Nanobody design against a Hymenobacter HEPN AbiU2-like domain-containing protein

Target sequence: MSTASINPLTLLPKGRPFNVSQSLKRKMASSFAADANDFLWRVGILNSSRPHDTNSFFSKMYVDLLMSAECALKSLIVSLSPPNETPEDAYLKIRSLGHNLEKLYKEVERRAVNRLKLLKPAQRALLMDANTIGVGYRYDITIFFFLSRESRLDRAFQQGTVSRILNYDFIMALYNMLHELRDLADAAQLKRFGPLTALSMKQLGKIEEREDAFFAAVGHRL

Starting nanobody, numbered sequentially along the chain: EVQLVESGGGLVQAGGSLRLSCAASGFAFSEGTFTWYRQAPGKEREWVAAITPRGYAVYADSVKGRFTISRDNSKNTVYLQMNSLKPEDTAVYYCNVRIYIPGRGEVHYWGQGTQVTVSS

Co-folded model of the target and the binder:
């Protein structure tokens, strides 16, 4: 029953000076990181549930890996936002980059210069490969039709890009890269916002007001 | 159930060293981001050092260069090596872990703390 979890009034840590825009950015970064973790957790469940020595669920695991990457990169972009970028502009920036993993990672690189160690070259290349495949092959039937066409059209077969979704080493390489991206997102959050910060009821009210303004500003564009 | 148990506190003379341990159970240790906090009598709790799952460490300015946070995933334990201790380092030291719980997001758990007393 009793974990030594939170006693909010006596054990809350003193943080940096309160800044409502910084607090909203932290919430955004944490939310994207939580989504990245949810997708990565689902990959783990699918992997543990598949029959041993099969590629069952690989197409679904692949989609979840791409979604996890997208969310982790969006978390990183928010955590690496310059001080004068508003929460609205940060959100609109990541929305404008969409689902394109290459554009997302290049924005992370631009923001992180000399501030955060990023993916090693092999893992960066892997991310770019995943971006070129995309999510269009999330259905087993689509992969099946593509491989059939590749076989008939030798040139497309030689590229071999889609068949890698069915390859264990490729899926596991993506999985390991995602753990690195998640760690980078955690590191960026810690460096930018620090650890957990206690908030008073007055501060929470200011954040709620700021959220209303945020959603009014970006909600018409959703 | 998640449990964090701190140990290694005690009485030490200024200039001395102590090593704190935080033994963790009840969750996937390798998934947690750990933070050491401290609370001196009459003061609010403050963070000291944090470490990500893959070992990226950050420090508060007041302890940078003197304290080192580390983790040993094989022992499910996080350490705080405290060197060149000063009387102002006297506090109860708490271990905190942040994990992401599927569907709930970020959740924090705390240990009960261990006393560090630095005499002049």
């Amino acid at each position: 029953m009793s974990t030594a979890s939170i006693n909010p009034l006596t054990l809350l840590p003193k943080g940096r000076p309160f800044n409502v825009s910084q607090s909203l950015k932290r919430k955004m970064a944490s939310s994207f990181a939580a989504d990245a973790n949810d997708f990565l957790w689902r990959v783990g469940i699918l992997n543990s549930s598949r029959p041993h020595d099969t590629n069952s669920f690989f197409s679904k695991m692949y989609v979840d890996l791409l979604m996890s990457a997208e969310c982790a990169l969006k978390s990183l972009i928010v955590s690496l936002s310059p001080p004068n970028e508003t929460p609205e502009d940060a959100y609109l920036k990541i929305r404008s980059l969409g689902h394109n993993l290459e554009k997302l990672y290049k924005e992370v690189e631009r923001r992180a210069v000399n501030r955060l160690k990023l993916l090693k070259p092999a893992q960066r290349a892997l991310l770019m490969d995943a971006n070129t495949i995309g999510v269009g092959y999330r259905y087993d039937i689509t992969i099946f039709f593509f491989l059939s066409r590749e076989s008939r059209l030798d040139r497309a077969f030689q590229q071999g890009t889609v068949s890698r979704i069915l390859n264990y080493d490729f899926i596991m390489a993506l999985y390991n890269m995602l753990h690195e991206l998640r760690d980078l997102a955690d590191a960026a959050q810690l460096k930018r916002f620090g650890p957990l910060t206690a908030l008073s009821m007055k501060q929470l009210g200011k954040i709620e007001e700021r959220e209303d303004a945020f959603f009014a500003a970006v909600g018409h564009r959703l | 159930e998640v449990q964090l148990v701190e140990s290694g506190g005690g009485l030490v003379q200024a200039g001395g060293s102590l090593r704190l341990s935080c033994a963790a159970s009840g969750f996937a240790f390798s998934e947690g981001t750990f933070t050491w906090y401290r609370q001196a009598p009459g003061k609010e709790r403050e963070w000291v050092a944090a470490i990500t799952p893959r070992g990226y460490a950050v420090y508060a300015d007041s302890v940078k260069g003197r304290f080192t946070i580390s983790r040993d995933n094989s022992k499910n334990t996080v350490y705080l090596q405290m060197n060149s201790l000063k009387p102002e380092d006297t506090a109860v030291y708490y271990c905190n872990v942040r994990i992401y719980i599927p569907g709930r997001g970020e959740v924090h758990y705390w240990g009960q703390g261990t006393q560090v007393t630095v005499s002049s």

All structures and outcomes described here are model predictions, and none was measured in an experiment.

1. The first mutant of the starting design was V58A/G105S. Binder V58, in CDR2, rested against L190 on a target helix, while G105, in CDR3, only grazed target A34. Predicted affinity went down sharply, and the starting design remained the running best. A58 still reached L190 and S105 still grazed A34, but binder Y37 lost its hydrogen bond to the backbone of target L196. Alanine may have covered the leucine less well than valine, or serine may have restricted a loop that needed glycine's flexibility. The pairing left the two effects unresolved.

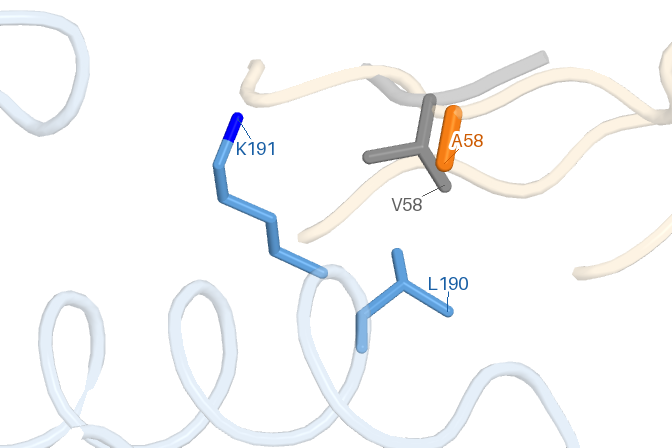
V58A is shown near target L190 and K191, with the old side chain in gray, the new one in orange and target residues in blue. Dashes in these pictures mark polar contacts in a single prediction; a bond that most other predictions lack is treated as absent in the text.

2. V58N replaced the same valine, the one against target L190, with a polar residue of similar size. For binding to the target, the edit was predicted to be neutral, and it was not kept. N58 maintained the L190 contact, although binder Y56 came away from target L116. The position apparently did not require a strictly hydrophobic side chain.

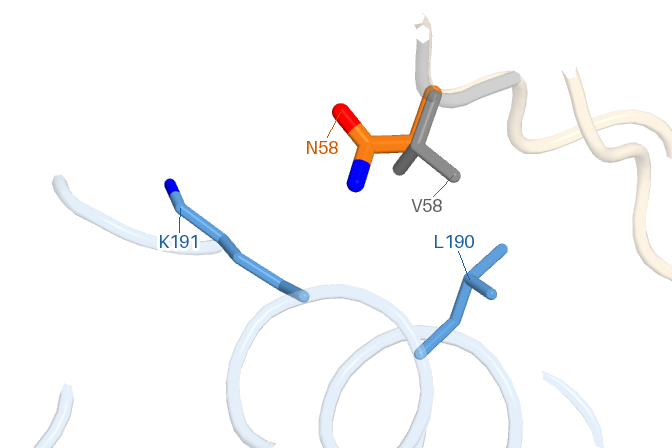
V58N is shown with target L190 and K191.

3. V58Y put a large aromatic ring in place of the valine beside target L190. Under this edit, predicted affinity went down, and V58 stayed. The nanobody shifted on the target, and Y58 lay against target A187 instead of L190. Binder T33 and Y56 gained hydrogen bonds to target D186 and E180, respectively. However, binder T35 left target P195, and Y37 lost its bond to the L196 backbone. The ring was probably too large for the original pose, and the new polar contacts did not appear to make up for the disturbance.

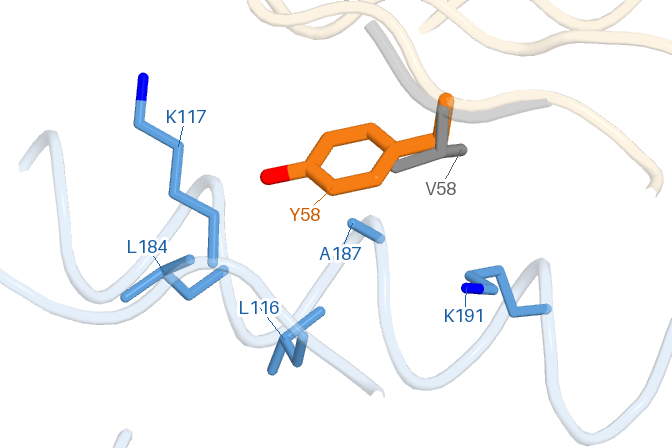
V58Y is shown with target L116, K117, L184, A187 and K191, with the old binder laid onto the new pose.

4. E31D/H108N shortened two binder side chains. E31, in CDR1, made only marginal contact with target R182, and H108, in CDR3, sat against L196 in a target loop. Compared with the running best, the predicted outcome was a loss, and neither edit was kept. D31 had no consistent partner, and N108 only brushed L196. CDR3 also rearranged: Y100 moved from target A34 toward D38 and W41, and G103 lost its backbone hydrogen bond to D38. The bond between binder Y37 and target L196 disappeared again. Losing the histidine ring's cover over the leucine was a plausible cause, though this mutant did not isolate it.

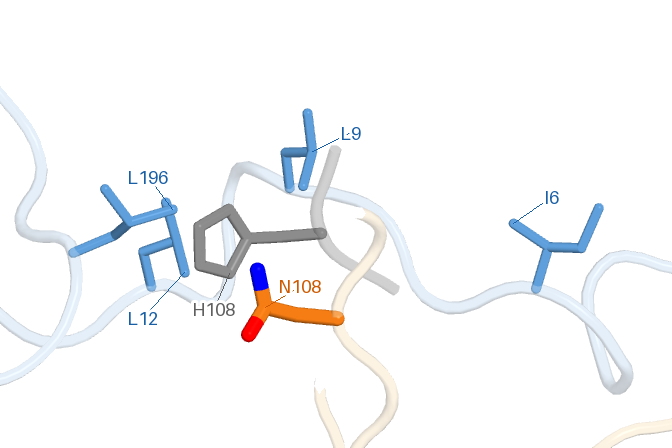
H108N is shown with target I6, L9, L12 and L196.

5. T52L/Y100G changed residues facing two helical stretches of the target. Binder T52, in CDR2, hydrogen-bonded to target D183 and nestled against D186 and A187. Binder Y100, in CDR3, lay across target A33, A34 and N37 and hydrogen-bonded to Q189. The mutant was flagged for a large drop in predicted affinity and was set aside. It could not be placed reliably on the target, so there were no new contacts to interpret. Leucine lacks threonine's hydroxyl and glycine has no side chain to lay against a helix, so either edit, or both, could have been responsible.

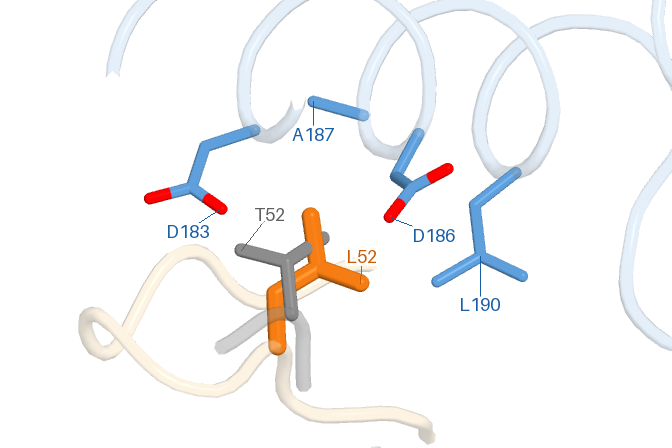
T52L is shown with target D183, D186, A187 and L190.

6. T33V/T52N replaced two binder threonines: T33, in CDR1, which touched target L190, and T52, which bonded to target D183. The pair was predicted to be strongly detrimental to binding, leaving the running best unchanged. V33 stayed on L190, while N52 touched A187 and L190 but made no bond to D183. Binder R54 also lost its backbone bond to D183, A50 left L190, and Y100 picked up contacts with target D38. The weakened hold of CDR2 on D183 offered a likely explanation, but this mutant alone could not separate the edits.

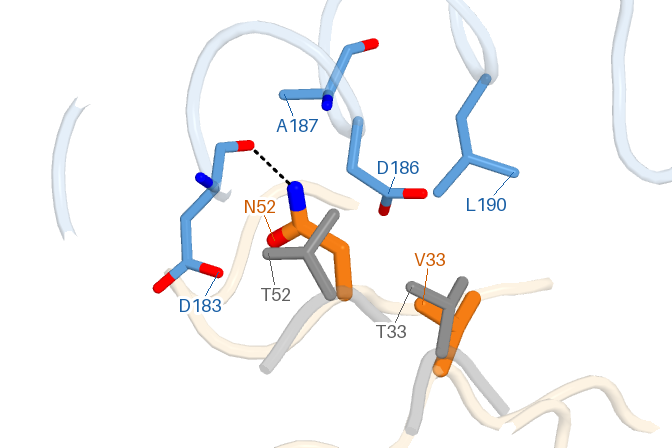
T52N and T33V are shown with target D183, D186, A187 and L190.

7. Y109W enlarged a CDR3 residue that lightly touched A4 and S5 near the target's N-terminus. Under this edit, affinity was expected to fall, and Y109 stayed. W109 made fuller contact with both residues, and binder T33 gained a hydrogen bond to target D186. Meanwhile, binder G103 lost its backbone bond to target D38, and Y56 moved from target L116 to L184. Extra contact with a possibly flexible terminus may have been worth little if it unsettled the rest of CDR3.

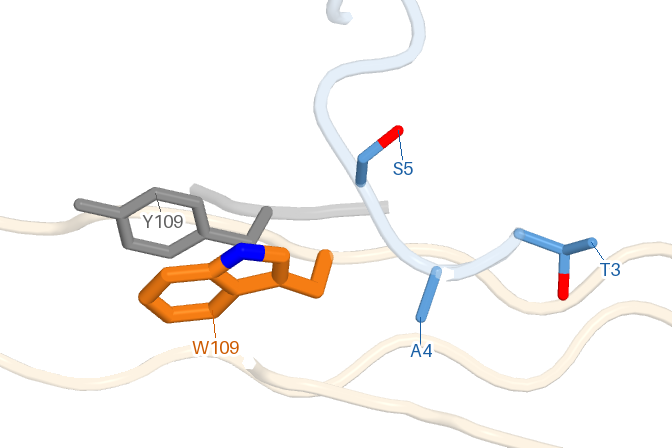
Y109W is shown with target T3, A4 and S5.

8. T33V was made alone, exchanging a hydroxyl for a methyl group on the binder residue next to target L190. The predicted outcome against the running best was a gain, and this mutant became the new running best. V33 kept the L190 contact and added one with target D186. Valine has nearly the same shape as threonine, so it probably gave the leucine a more hydrophobic neighbor without demanding more room. The result also pointed to T52N as the damaging edit in mutant 6.

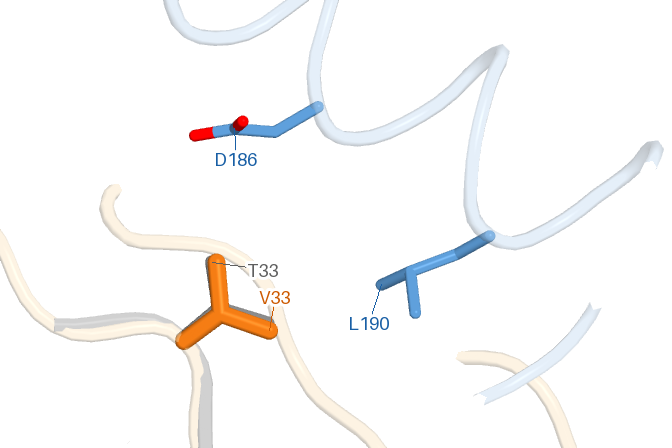
T33V is shown with target D186 and L190.

9. V33W/Y100L was built on the T33V design, in which binder V33 touched target D186 and L190, and binder Y100 covered target A33, A34 and N37. Predicted affinity went far down, and both edits were dropped. W33 kept valine's partners and extended to target Q189. L100 lost A33, retained A34 and N37, and hydrogen-bonded to N37 through its backbone. Binder E31 also gained a salt bridge to target R182. Tryptophan may have crowded the helix despite reaching more of it, although the leucine's share was unknown from this mutant alone.

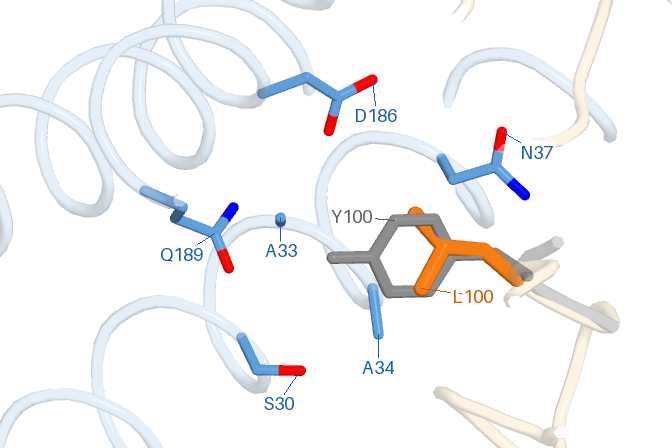
Y100L is shown with target S30, A33, A34, N37, D186 and Q189.

10. P102K replaced the CDR3 proline that leaned on target W41 with a flexible, positively charged residue. The edit was predicted to be neutral for binding and was not carried forward. K102 also lay against W41, while binder Y37 lost contact with target P13 and R45 lost its bond to the backbone of target L11. Both proline's ring and lysine's aliphatic stem can rest on an indole, which may explain the tolerance.

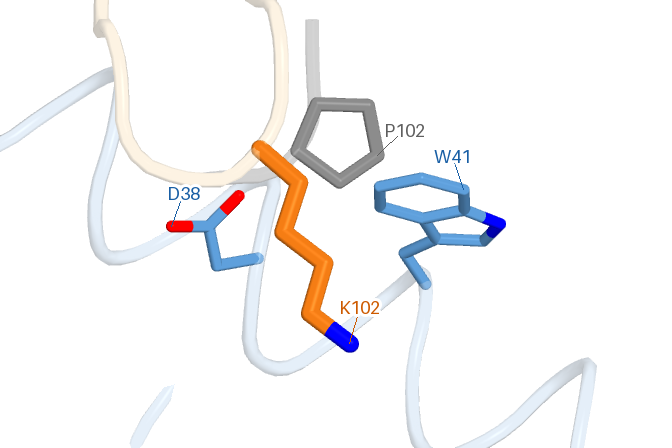
P102K is shown with target D38 and W41.

11. P53A/A57T changed two CDR2 residues. Binder P53 only skimmed target D183 and D186, and A57 had no lasting contact with the target. Under these edits, predicted affinity went up, and the mutant became the running best, with V33 retained. A53 formed a backbone hydrogen bond to D183, while T57 remained without a partner. Binder E31 gained a salt bridge to target R182, and Y56 left target L116. Proline has no backbone NH, so alanine plausibly supplied a donor for the aspartate. Neither edit was tested alone, however, and an indirect contribution from T57 remained possible.

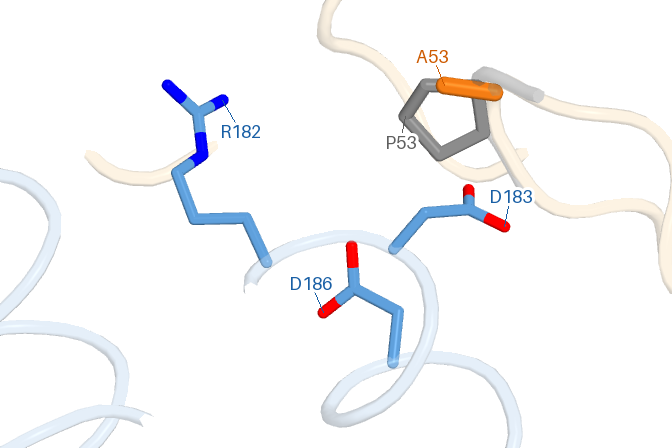
P53A is shown with target R182, D183 and D186.

12. Y100F removed the hydroxyl from binder Y100. In the running best, this residue covered target A33, A34 and N37, bonded to N37 through its backbone, and hydrogen-bonded to Q189. The predicted outcome was a wash, so tyrosine stayed. F100 covered the same residues but made neither hydrogen bond, and binder Y37 slipped off target P13. The polar contacts at position 100 seemed to add little net benefit.

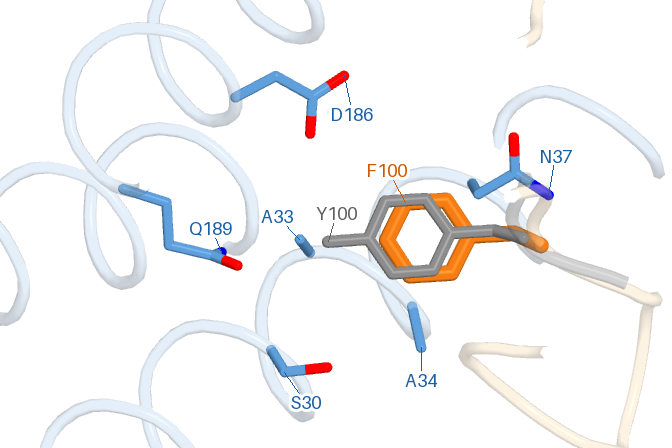
Y100F is shown with target S30, A33, A34, N37, D186 and Q189.

13. Y100L replaced the ring lying over target A33, A34 and N37 with a smaller aliphatic side chain. Predicted affinity was flagged as essentially flat, and the running best stood. L100 kept A34, N37 and the backbone bond to N37, but gave up A33 and Q189. Binder Y37 again lost target P13. A moderately large hydrophobic residue appeared sufficient here. This made V33W the likelier cause of the drop in mutant 9, although that mutant lacked P53A/A57T.

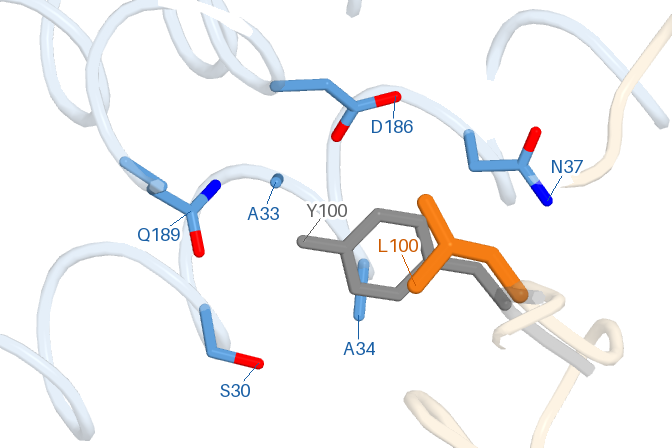
Y100L is shown with target S30, A33, A34, N37, D186 and Q189.

14. Y100L/G105F combined the same replacement of the tyrosine over target A33, A34 and N37 with an edit to the binder glycine that grazed A34. The pair was predicted to be detrimental to binding and was not kept. F105 found no stable partner, and L100 touched only N37. Binder E31 and E106 lost their salt bridges to target R182 and R26, respectively, and V33 left D186. Since Y100L alone was neutral, G105F was implicated, at least in this combination. A side chain at 105 may have distorted CDR3, which would also fit mutant 1.

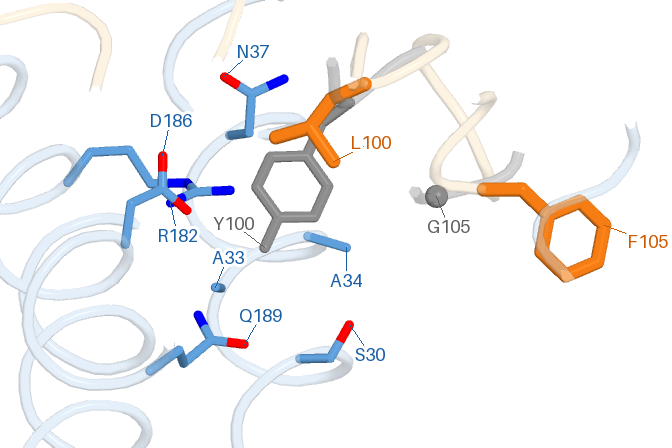
Y100L and G105F are shown with target S30, A33, A34, N37, R182, D186 and Q189.

15. E31D shortened the binder glutamate that now lay against target R182 and formed a salt bridge with it. Under this edit, predicted affinity held steady, and E31 stayed. D31 preserved the salt bridge, while binder Y109 lost contact with target A4. Either acid could apparently reach the arginine in this design. That shifted suspicion toward H108N in mutant 4, though the backgrounds differed.

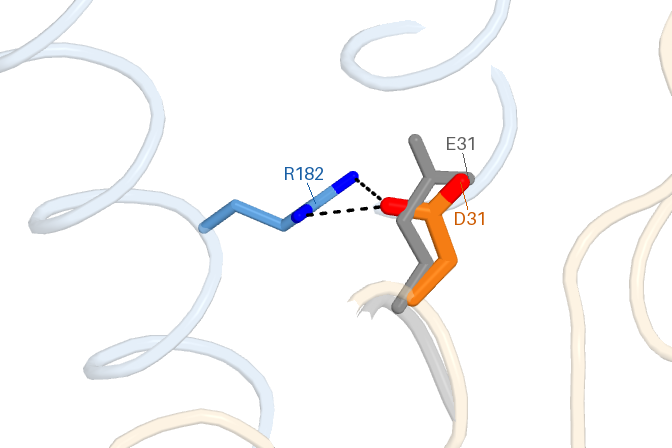
E31D is shown with target R182.

The best design overall was mutant 11, which carried T33V/P53A/A57T. It was predicted to bind far better than the starting nanobody, and its interface was modelled with confidence.

Final nanobody: EVQLVESGGGLVQAGGSLRLSCAASGFAFSEGVFTWYRQAPGKEREWVAAITARGYTVYADSVKGRFTISRDNSKNTVYLQMNSLKPEDTAVYYCNVRIYIPGRGEVHYWGQGTQVTVSS

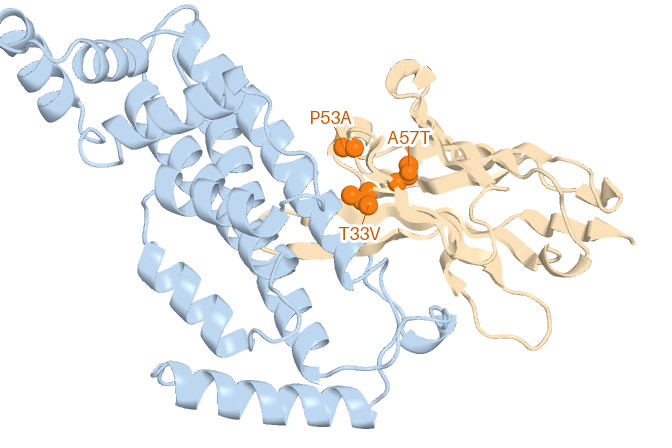
The whole final complex is shown with the target in pale blue, the binder in pale orange and the side chains that differ from the start as orange spheres.

Overall, the predictions favored a close fit of compact residues along the target helix carrying D183 and L190. At L190, valine suited binder position 33, and valine or asparagine suited 58. At D183, the preferred arrangement was the hydroxyl of binder T52 plus backbone bonds from A53 and R54, with A53 tested only alongside T57. An acid of either length served at binder 31, opposite target R182. Binder R54 and R98 paired with target E180 and D186, but were never varied.

On the target helix carrying A34 and W41, the predictions accepted tyrosine, phenylalanine or leucine at binder 100, and proline or lysine at 102. They supported keeping G105 and the neighboring polar contacts, from binder G103 to target D38 and from E106 to R26. They also supported preserving the cover that binder T35, Y37, W47 and H108 gave target P195 and L196, whereas contact with target L116 appeared dispensable.

The predictions disfavored tyrosine at binder 58 and tryptophan at 109. On less direct evidence from paired edits, they also argued against tryptophan at 33, replacing T52 or G105, and shrinking H108. Added bulk repeatedly made new contacts without improving predicted binding.